# Fitting a nanobody to the protease Prp

How does a binder cover greasy side chains without stranding the polar and charged groups beside them? That is the problem at this site on the ribosomal processing cysteine protease Prp of Mycoplasmoides pneumoniae, where helices, strands and loops form a chemically mixed surface. All structures and outcomes here are computer predictions from a modelled interface, not measurements.

Target sequence: MIKLTVSHHKLTASGHALFAKKGQDIVCAAVSGIIFGALPWFETNSIAVQEDATVPSLSLELVQPTAKLITGLSVVIMQLKTLAHSYPQFISFEDQRKDE

Starting nanobody: EVQLVESGGGLVQPGGSLRLSCAASGFSLNTYNPIGWVRRAPGKGEELVAKIYVYLGTTSYADSVKGRFTISADISKNTAYLQMNSLRVEDTAVYYCARLRAGWGFSVGDVDYWGQGTLVTVSS

Predicted starting complex, target first:
């Protein structure tokens, strides 16, 4: 299962969908396409990207949030939320911003 | 056609250093596909030892090589590098340059293109 967690100006992705074998997993491809396809839109040094090789995960966090950057991240988050709704067995989505 | 051509392998004494090079063609290293290095020791399976997302500048390493190996890239030459320091006998392996599918995995299973390999022998 892919786990997506949203917190204050931050998105974390981990795990695997296990929808199909690697190279044929359309759920993993869709999540990766949304996240990595959006990264070039963010200005240089405007988004911090952290990766953990021990527990495979990726974390994205806005460095100096502006209205433009918050909007861009919100579009990414909305696309991921929509995808998680379509594949609830393979993607879990948690919005921790509600607990602030 | 995607091609990855390794060079820089050889014989070195324990504690020594080598720098491996990987010339990429058919695509730009400045992309969201990570570039990495996989090694296969005699009689052992494959191990991804390092990867880099060139356009992000982020790097990841296997625990077995952290602090000793450094992956880097030169976009102008479309070439990736693996600087290997403090080499040990157990680092002896064929080292393959690899392109990985976009994602956050750190596994040989994420490789979609392989180089031909370069032999590194660490021996007294």
């Amino acid at each position: 299962m892919i786990k997506l967690t949203v917190s204050h100006h931050k998105l974390t992705a981990s795990g695997h969908a296990l929808f199909a074998k690697k190279g044929q997993d359309i759920v993993c491809a869709a999540v990766s396409g949304i996240i990595f396809g959006a990264l070039p839109w963010f200005e240089t040094n405007s988004i911090a990207v952290q990766e953990d090789a021990t527990v495979p995960s990726l974390s994205l966090e806005l460095v100096q949030p502006t209205a433009k950057l918050i909007t861009g991240l919100s579009v990414v988050i909305m696309q991921l939320k929509t995808l998680a709704h379509s594949y609830p067995q393979f993607i879990s989505f948690e919005d921790q911003r509600k607990d602030e | 056609e995607v091609q990855l051509v390794e060079s820089g392998g050889g014989l070195v004494q324990p504690g020594g250093s080598l720098r491996l090079s990987c010339a990429a063609s058919g695509f730009s290293l400045n992309t969201y596909n990570p570039i990495g290095w996989v090694r296969r020791a005699p009689g052992k399976g494959e191990e991804l030892v390092a990867k880099i997302y060139v356009y992000l500048g982020t790097t990841s390493y296997a625990d077995s090589v952290k602090g000793r190996f450094t992956i880097s890239a030169d976009i102008s030459k479309n070439t990736a590098y693996l600087q290997m320091n403090s080499l040990r006998v157990e680092d002896t392996a064929v080292y393959y340059c690899a392109r990985l599918r976009a994602g956050w995995g750190f596994s040989v299973g994420d490789v979609d293109y392989w180089g031909q390999g370069t032999l590194v022998t660490v021996s007294s």

Numbering runs sequentially along each chain, with no antibody scheme. Each round tests a binder substitution against the reference, the best design so far.

## Round 1: tryptophan 104 to phenylalanine

What does a smaller aromatic ring do in CDR3, the third binding loop?

Prediction: The variant ranks lower, and the start remains the reference. Neither design is placed reliably on Prp, so contacts cannot explain the difference.

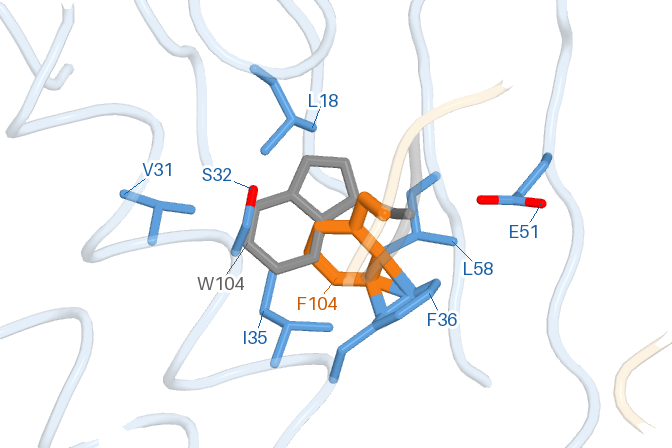
Tryptophan 104 (gray) to phenylalanine (orange), the old binder overlaid on the new pose, with target Val31, Ile35 and Phe36 in blue. Each close-up shows one of several predicted models, with close polar atoms joined by dashes; the text counts only contacts that most of the models share.

## Round 2: alanine 102 to leucine

How does a longer hydrophobic side chain fare in CDR3?

Prediction: It is expected to enhance affinity, and the variant becomes the reference. The previously uncertain complex settles, with binder Leu102 against the target's helical Ser32 and Phe36. Leucine probably reaches nonpolar surface that alanine cannot.

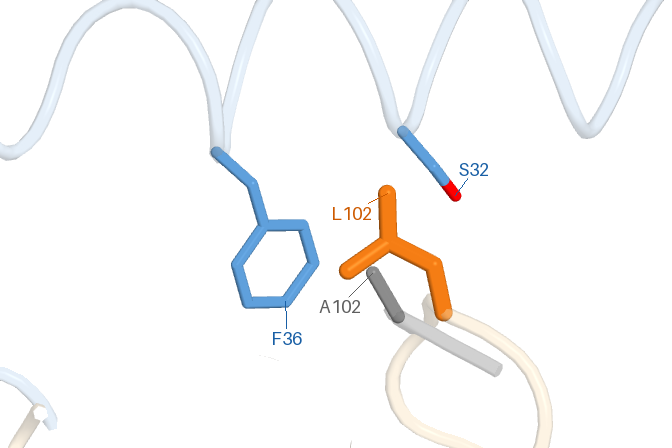
Alanine 102 to leucine, with target Ser32 and Phe36.

## Round 3: tryptophan 104 to phenylalanine

With Leu102 in the binder, what does the smaller ring do?

Prediction: Binding is modelled as weaker, so tryptophan stays. It lies against target Ile2, Ala13, Val31, Pro56, Ser57 and Leu58, whereas the variant has no dependable placement. A single ring may underfill this largely hydrophobic pocket.

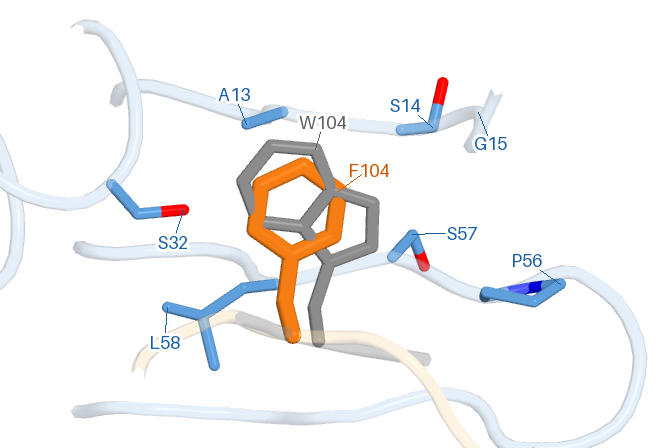
Tryptophan 104 to phenylalanine, with target Ala13, Pro56 and Leu58.

## Round 4: phenylalanine 106 to tyrosine

What follows from adding a hydroxyl to this CDR3 ring?

Prediction: The ranking is about level, and the reference stands. Either ring rests on target Ala53, suggesting the hydroxyl adds little. Binder Arg101 also meets target Gly23, and binder Asp110 forms a salt bridge with target Lys22, without evident benefit.

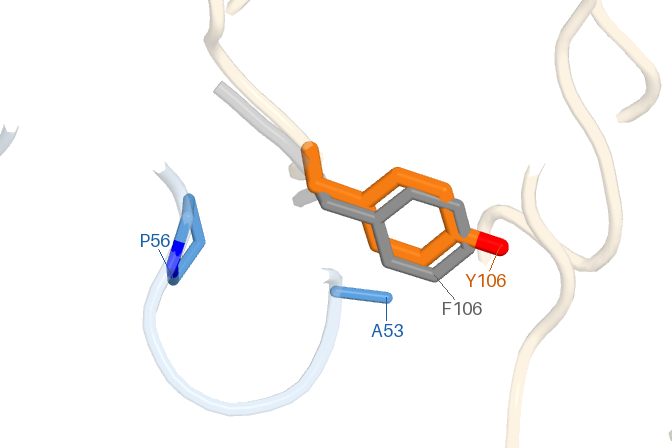
Phenylalanine 106 to tyrosine, with target Ala53 and Pro56.

## Round 5: leucine 102 to aspartate

How does an acid of similar shape compare with leucine?

Prediction: It ranks far lower, and leucine is kept. The reference's contact with target Ser32 and Phe36 gives way to an uncertain complex. A carboxylate beside that aromatic ring would likely shed water with little compensation.

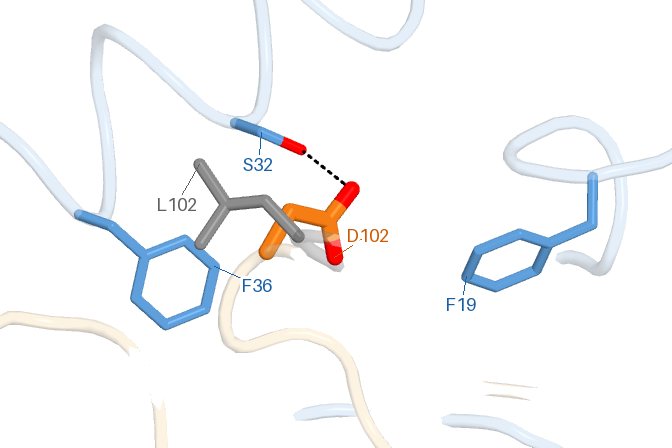
Leucine 102 to aspartate, with target Phe19, Ser32 and Phe36.

## Round 6: lysine 51 to asparagine

What happens when a CDR2 charge becomes a neutral amide?

Prediction: Affinity is expected to fall, so lysine remains. It forms a salt bridge with target Glu51, while the variant cannot be positioned with confidence. Shorter and uncharged, asparagine is presumably a poorer partner for that acid.

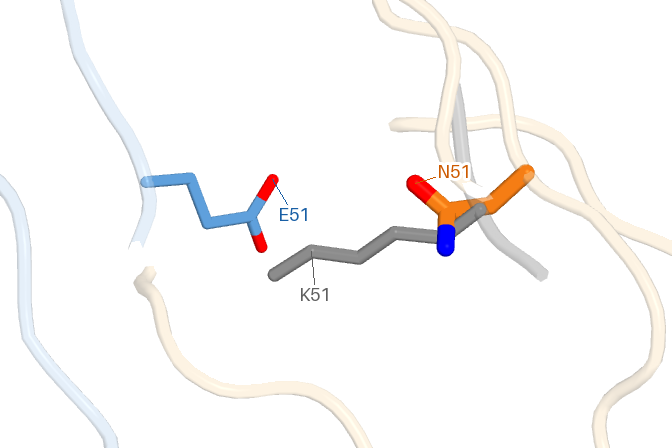
Lysine 51 to asparagine, with target Glu51.

## Round 7: tryptophan 104 to valine

How does a compact, branched side chain serve here?

Prediction: Modelled binding is much weaker, leaving the reference unchanged. Tryptophan spans the target pocket from Ile2 and Val31 to Leu58, but valine yields no trustworthy arrangement. Hydrophobicity without bulk seems insufficient.

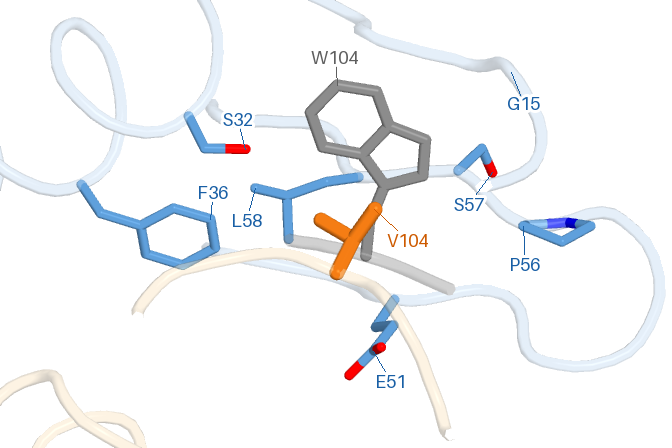
Tryptophan 104 to valine, with target Gly15, Pro56 and Leu58.

## Round 8: leucine 56 to glutamate

What does a negative charge do at this CDR2 position?

Prediction: The design ranks lower and is set aside. Binder Leu56 touches target Leu39, and with glutamate the docking becomes doubtful. An acid probably suits that greasy helical surface poorly.

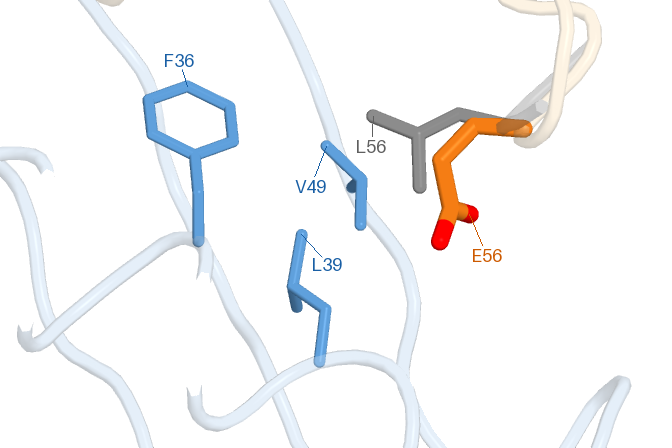
Leucine 56 to glutamate, with target Phe36, Leu39 and Val49.

## Round 9: glycine 105 to aspartate

What if this CDR3 glycine gains an acidic side chain?

Prediction: The substitution is expected to reduce affinity, so glycine stays. It only grazes target Pro56, yet the variant lacks a reliable placement. That faint contact explains little, though the loop may need glycine's small size or backbone freedom.

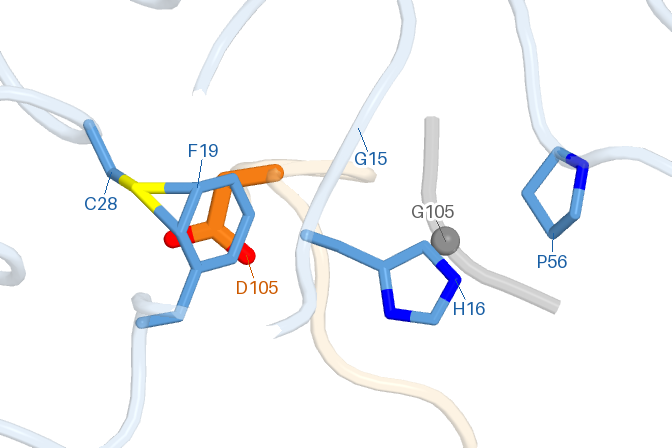
Glycine 105 to aspartate, overlaid on the earlier pose, with target His16, Phe19 and Pro56.

## Round 10: tryptophan 104 to threonine

How does the pocket receive a small side chain bearing a hydroxyl?

Prediction: Threonine ranks far below the reference and is dropped. No credible complex replaces tryptophan's fit against target Ala13, Val31 and their neighbours. Shaped like valine, threonine probably leaves similar space empty.

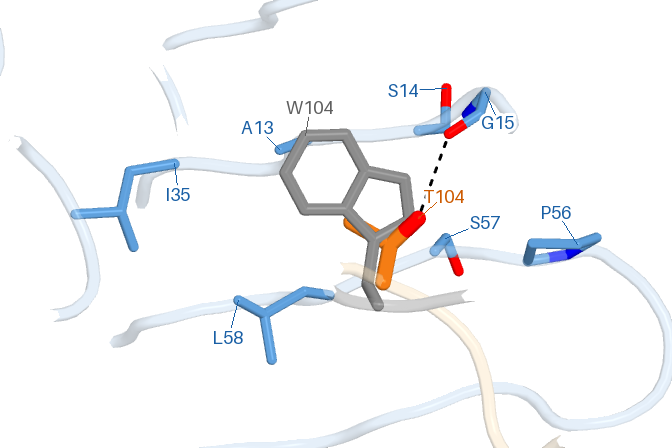
Tryptophan 104 to threonine, with target Ala13, Ile35 and Leu58.

## Round 11: tryptophan 104 to glutamine

What about a flexible amide?

Prediction: Much weaker binding is computed, and tryptophan is retained. The variant's contacts are too uncertain to read. Glutamine can donate a hydrogen bond, but likely cannot match a broad ring against target Ile2, Pro56 and Leu58.

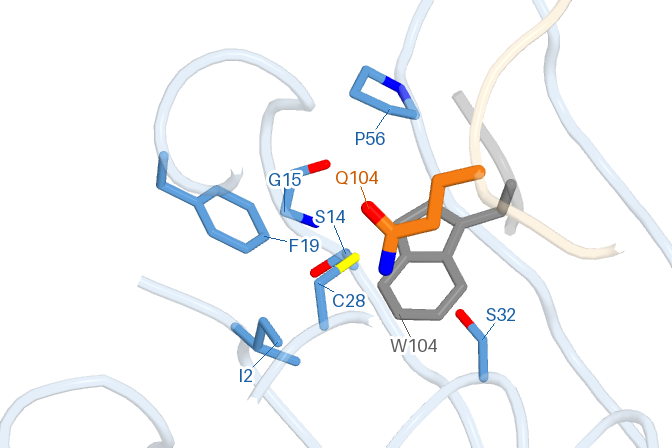
Tryptophan 104 to glutamine, with target Ile2, Gly15 and Pro56.

## Round 12: tyrosine 55 to arginine

How does a positive charge compare with an aromatic ring in CDR2?

Prediction: Arginine ranks higher and joins Leu102 in the reference. Old and new side chains both merely brush target Pro40, so the contacts do not explain the gain. Longer-range attraction to the target's acidic groups is one possibility.

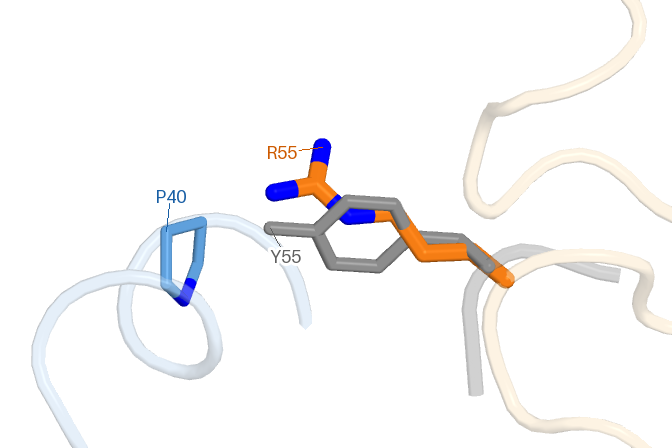
Tyrosine 55 to arginine, with target Pro40.

## Round 13: tryptophan 104 to asparagine

What does a shorter amide do in the updated reference?

Prediction: It is expected to reduce affinity sharply and is not adopted. Tryptophan now adds contact with target Ser14 and a hydrogen bond to the backbone of target Gly15, while the variant's position is unresolved. Asparagine seems too small and polar to fill the pocket.

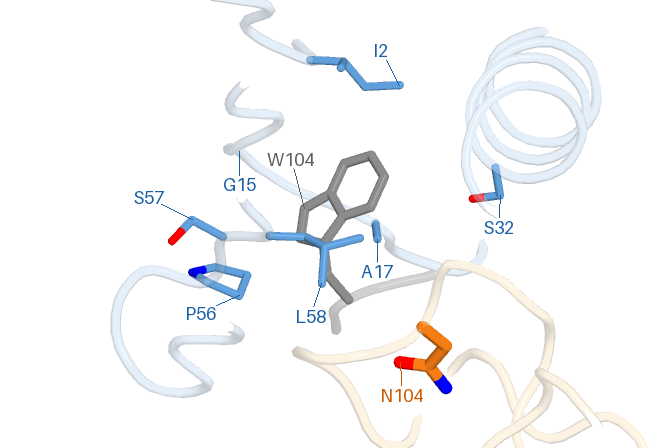
Tryptophan 104 to asparagine, overlaid on the earlier pose, with target Ile2, Gly15 and Leu58.

## Round 14: tyrosine 53 to asparagine

How does that same amide fare in place of a CDR2 ring?

Prediction: Modelled binding is stronger, making this the reference. Tyrosine lies against target Phe36 and Glu51, whereas asparagine only skims Phe36. Binder Leu56 now reaches that ring, and the hydrogen bond to target Glu51 passes from binder Ser60 to Thr58. The smaller residue may let its neighbours settle more favorably.

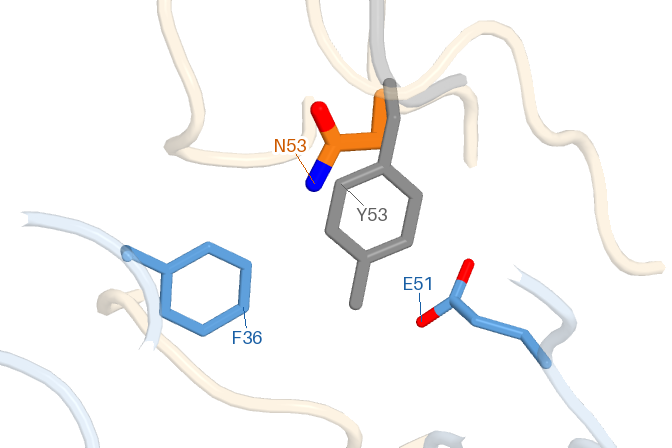
Tyrosine 53 to asparagine, with target Phe36 and Glu51.

## Round 15: serine 107 to glutamate

What does an acid do further along CDR3?

Prediction: Expected affinity is essentially unchanged, so serine stays. Its light touch on target Leu18 is replaced by a salt bridge to target Lys22. Binder Asp110 also pairs with that lysine, while binder Arg101 meets target Gly23 but loses its bridge to target Asp25. These changes may cancel.

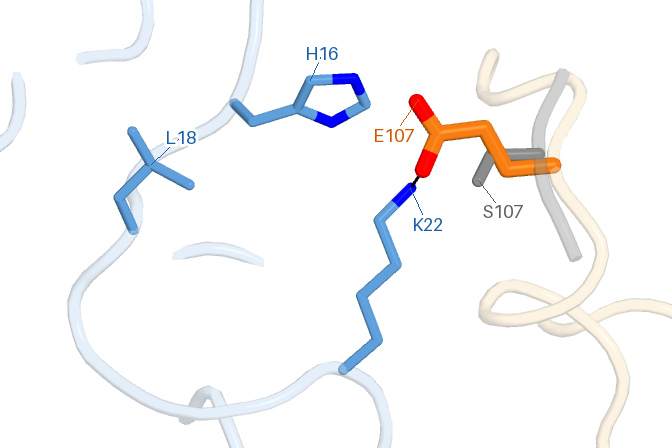
Serine 107 to glutamate, with target His16, Leu18 and Lys22.

## Round 16: tryptophan 104 to phenylalanine

With CDR2 altered, how do the two aromatics compare?

Prediction: Phenylalanine ranks far lower, and the reference holds. The ring sits against target Ala13, Ser14, Pro56, Ser57 and Leu58, but lacks tryptophan's contacts with target Ile2 and Val31 and its hydrogen bond to Gly15. Both reach and bonding plausibly matter.

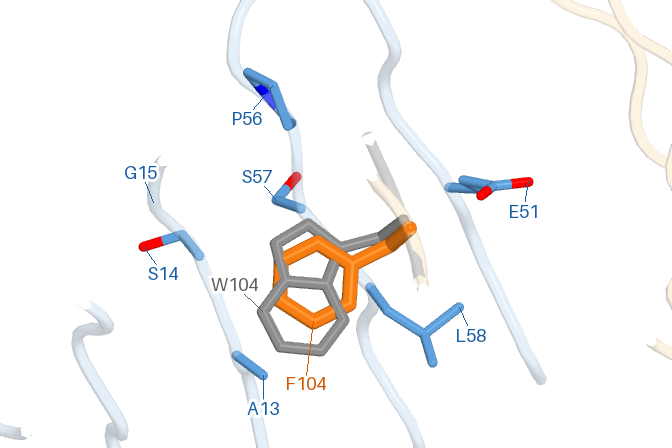
Tryptophan 104 to phenylalanine, with target Ala13, Ser14, Gly15 and Leu58.

## The substitutions carried forward

Which design leads overall?

The round 14 design combines alanine 102 to leucine, tyrosine 55 to arginine and tyrosine 53 to asparagine. It ranks far higher than the start, although its interface is predicted with only moderate confidence.

Final nanobody: EVQLVESGGGLVQPGGSLRLSCAASGFSLNTYNPIGWVRRAPGKGEELVAKINVRLGTTSYADSVKGRFTISADISKNTAYLQMNSLRVEDTAVYYCARLRLGWGFSVGDVDYWGQGTLVTVSS

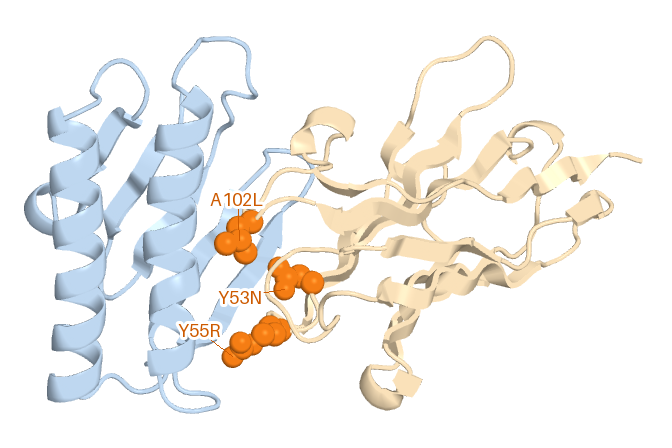
The whole final complex, with Prp pale blue, the nanobody pale orange and the side chains that differ from the start as orange spheres.

## What does Prp want from a binder?

In CDR3, the predictions favor tryptophan at 104, filling a hydrophobic pocket and bonding to the backbone of target Gly15. They also favor leucine at 102, whose side chain covers target Phe36 while its backbone bonds to target Ser32. Either phenylalanine or tyrosine serves at 106.

In CDR2, they favor lysine at 51 opposite target Glu51, a small asparagine at 53, arginine at 55, and leucine at 56 against target Phe36 and Val49. Other modelled contacts go untested by substitution: binder Tyr32 on target Phe36, Leu39 and Pro40, binder Thr58 on target Glu51, and binder Arg101 on target Asp25.

The predictions disfavor smaller residues at binder position 104, acids at 56, 102 or 105, and trading the charge at 51 for an amide. Extra salt bridges to target Lys22 bring no clear predicted gain.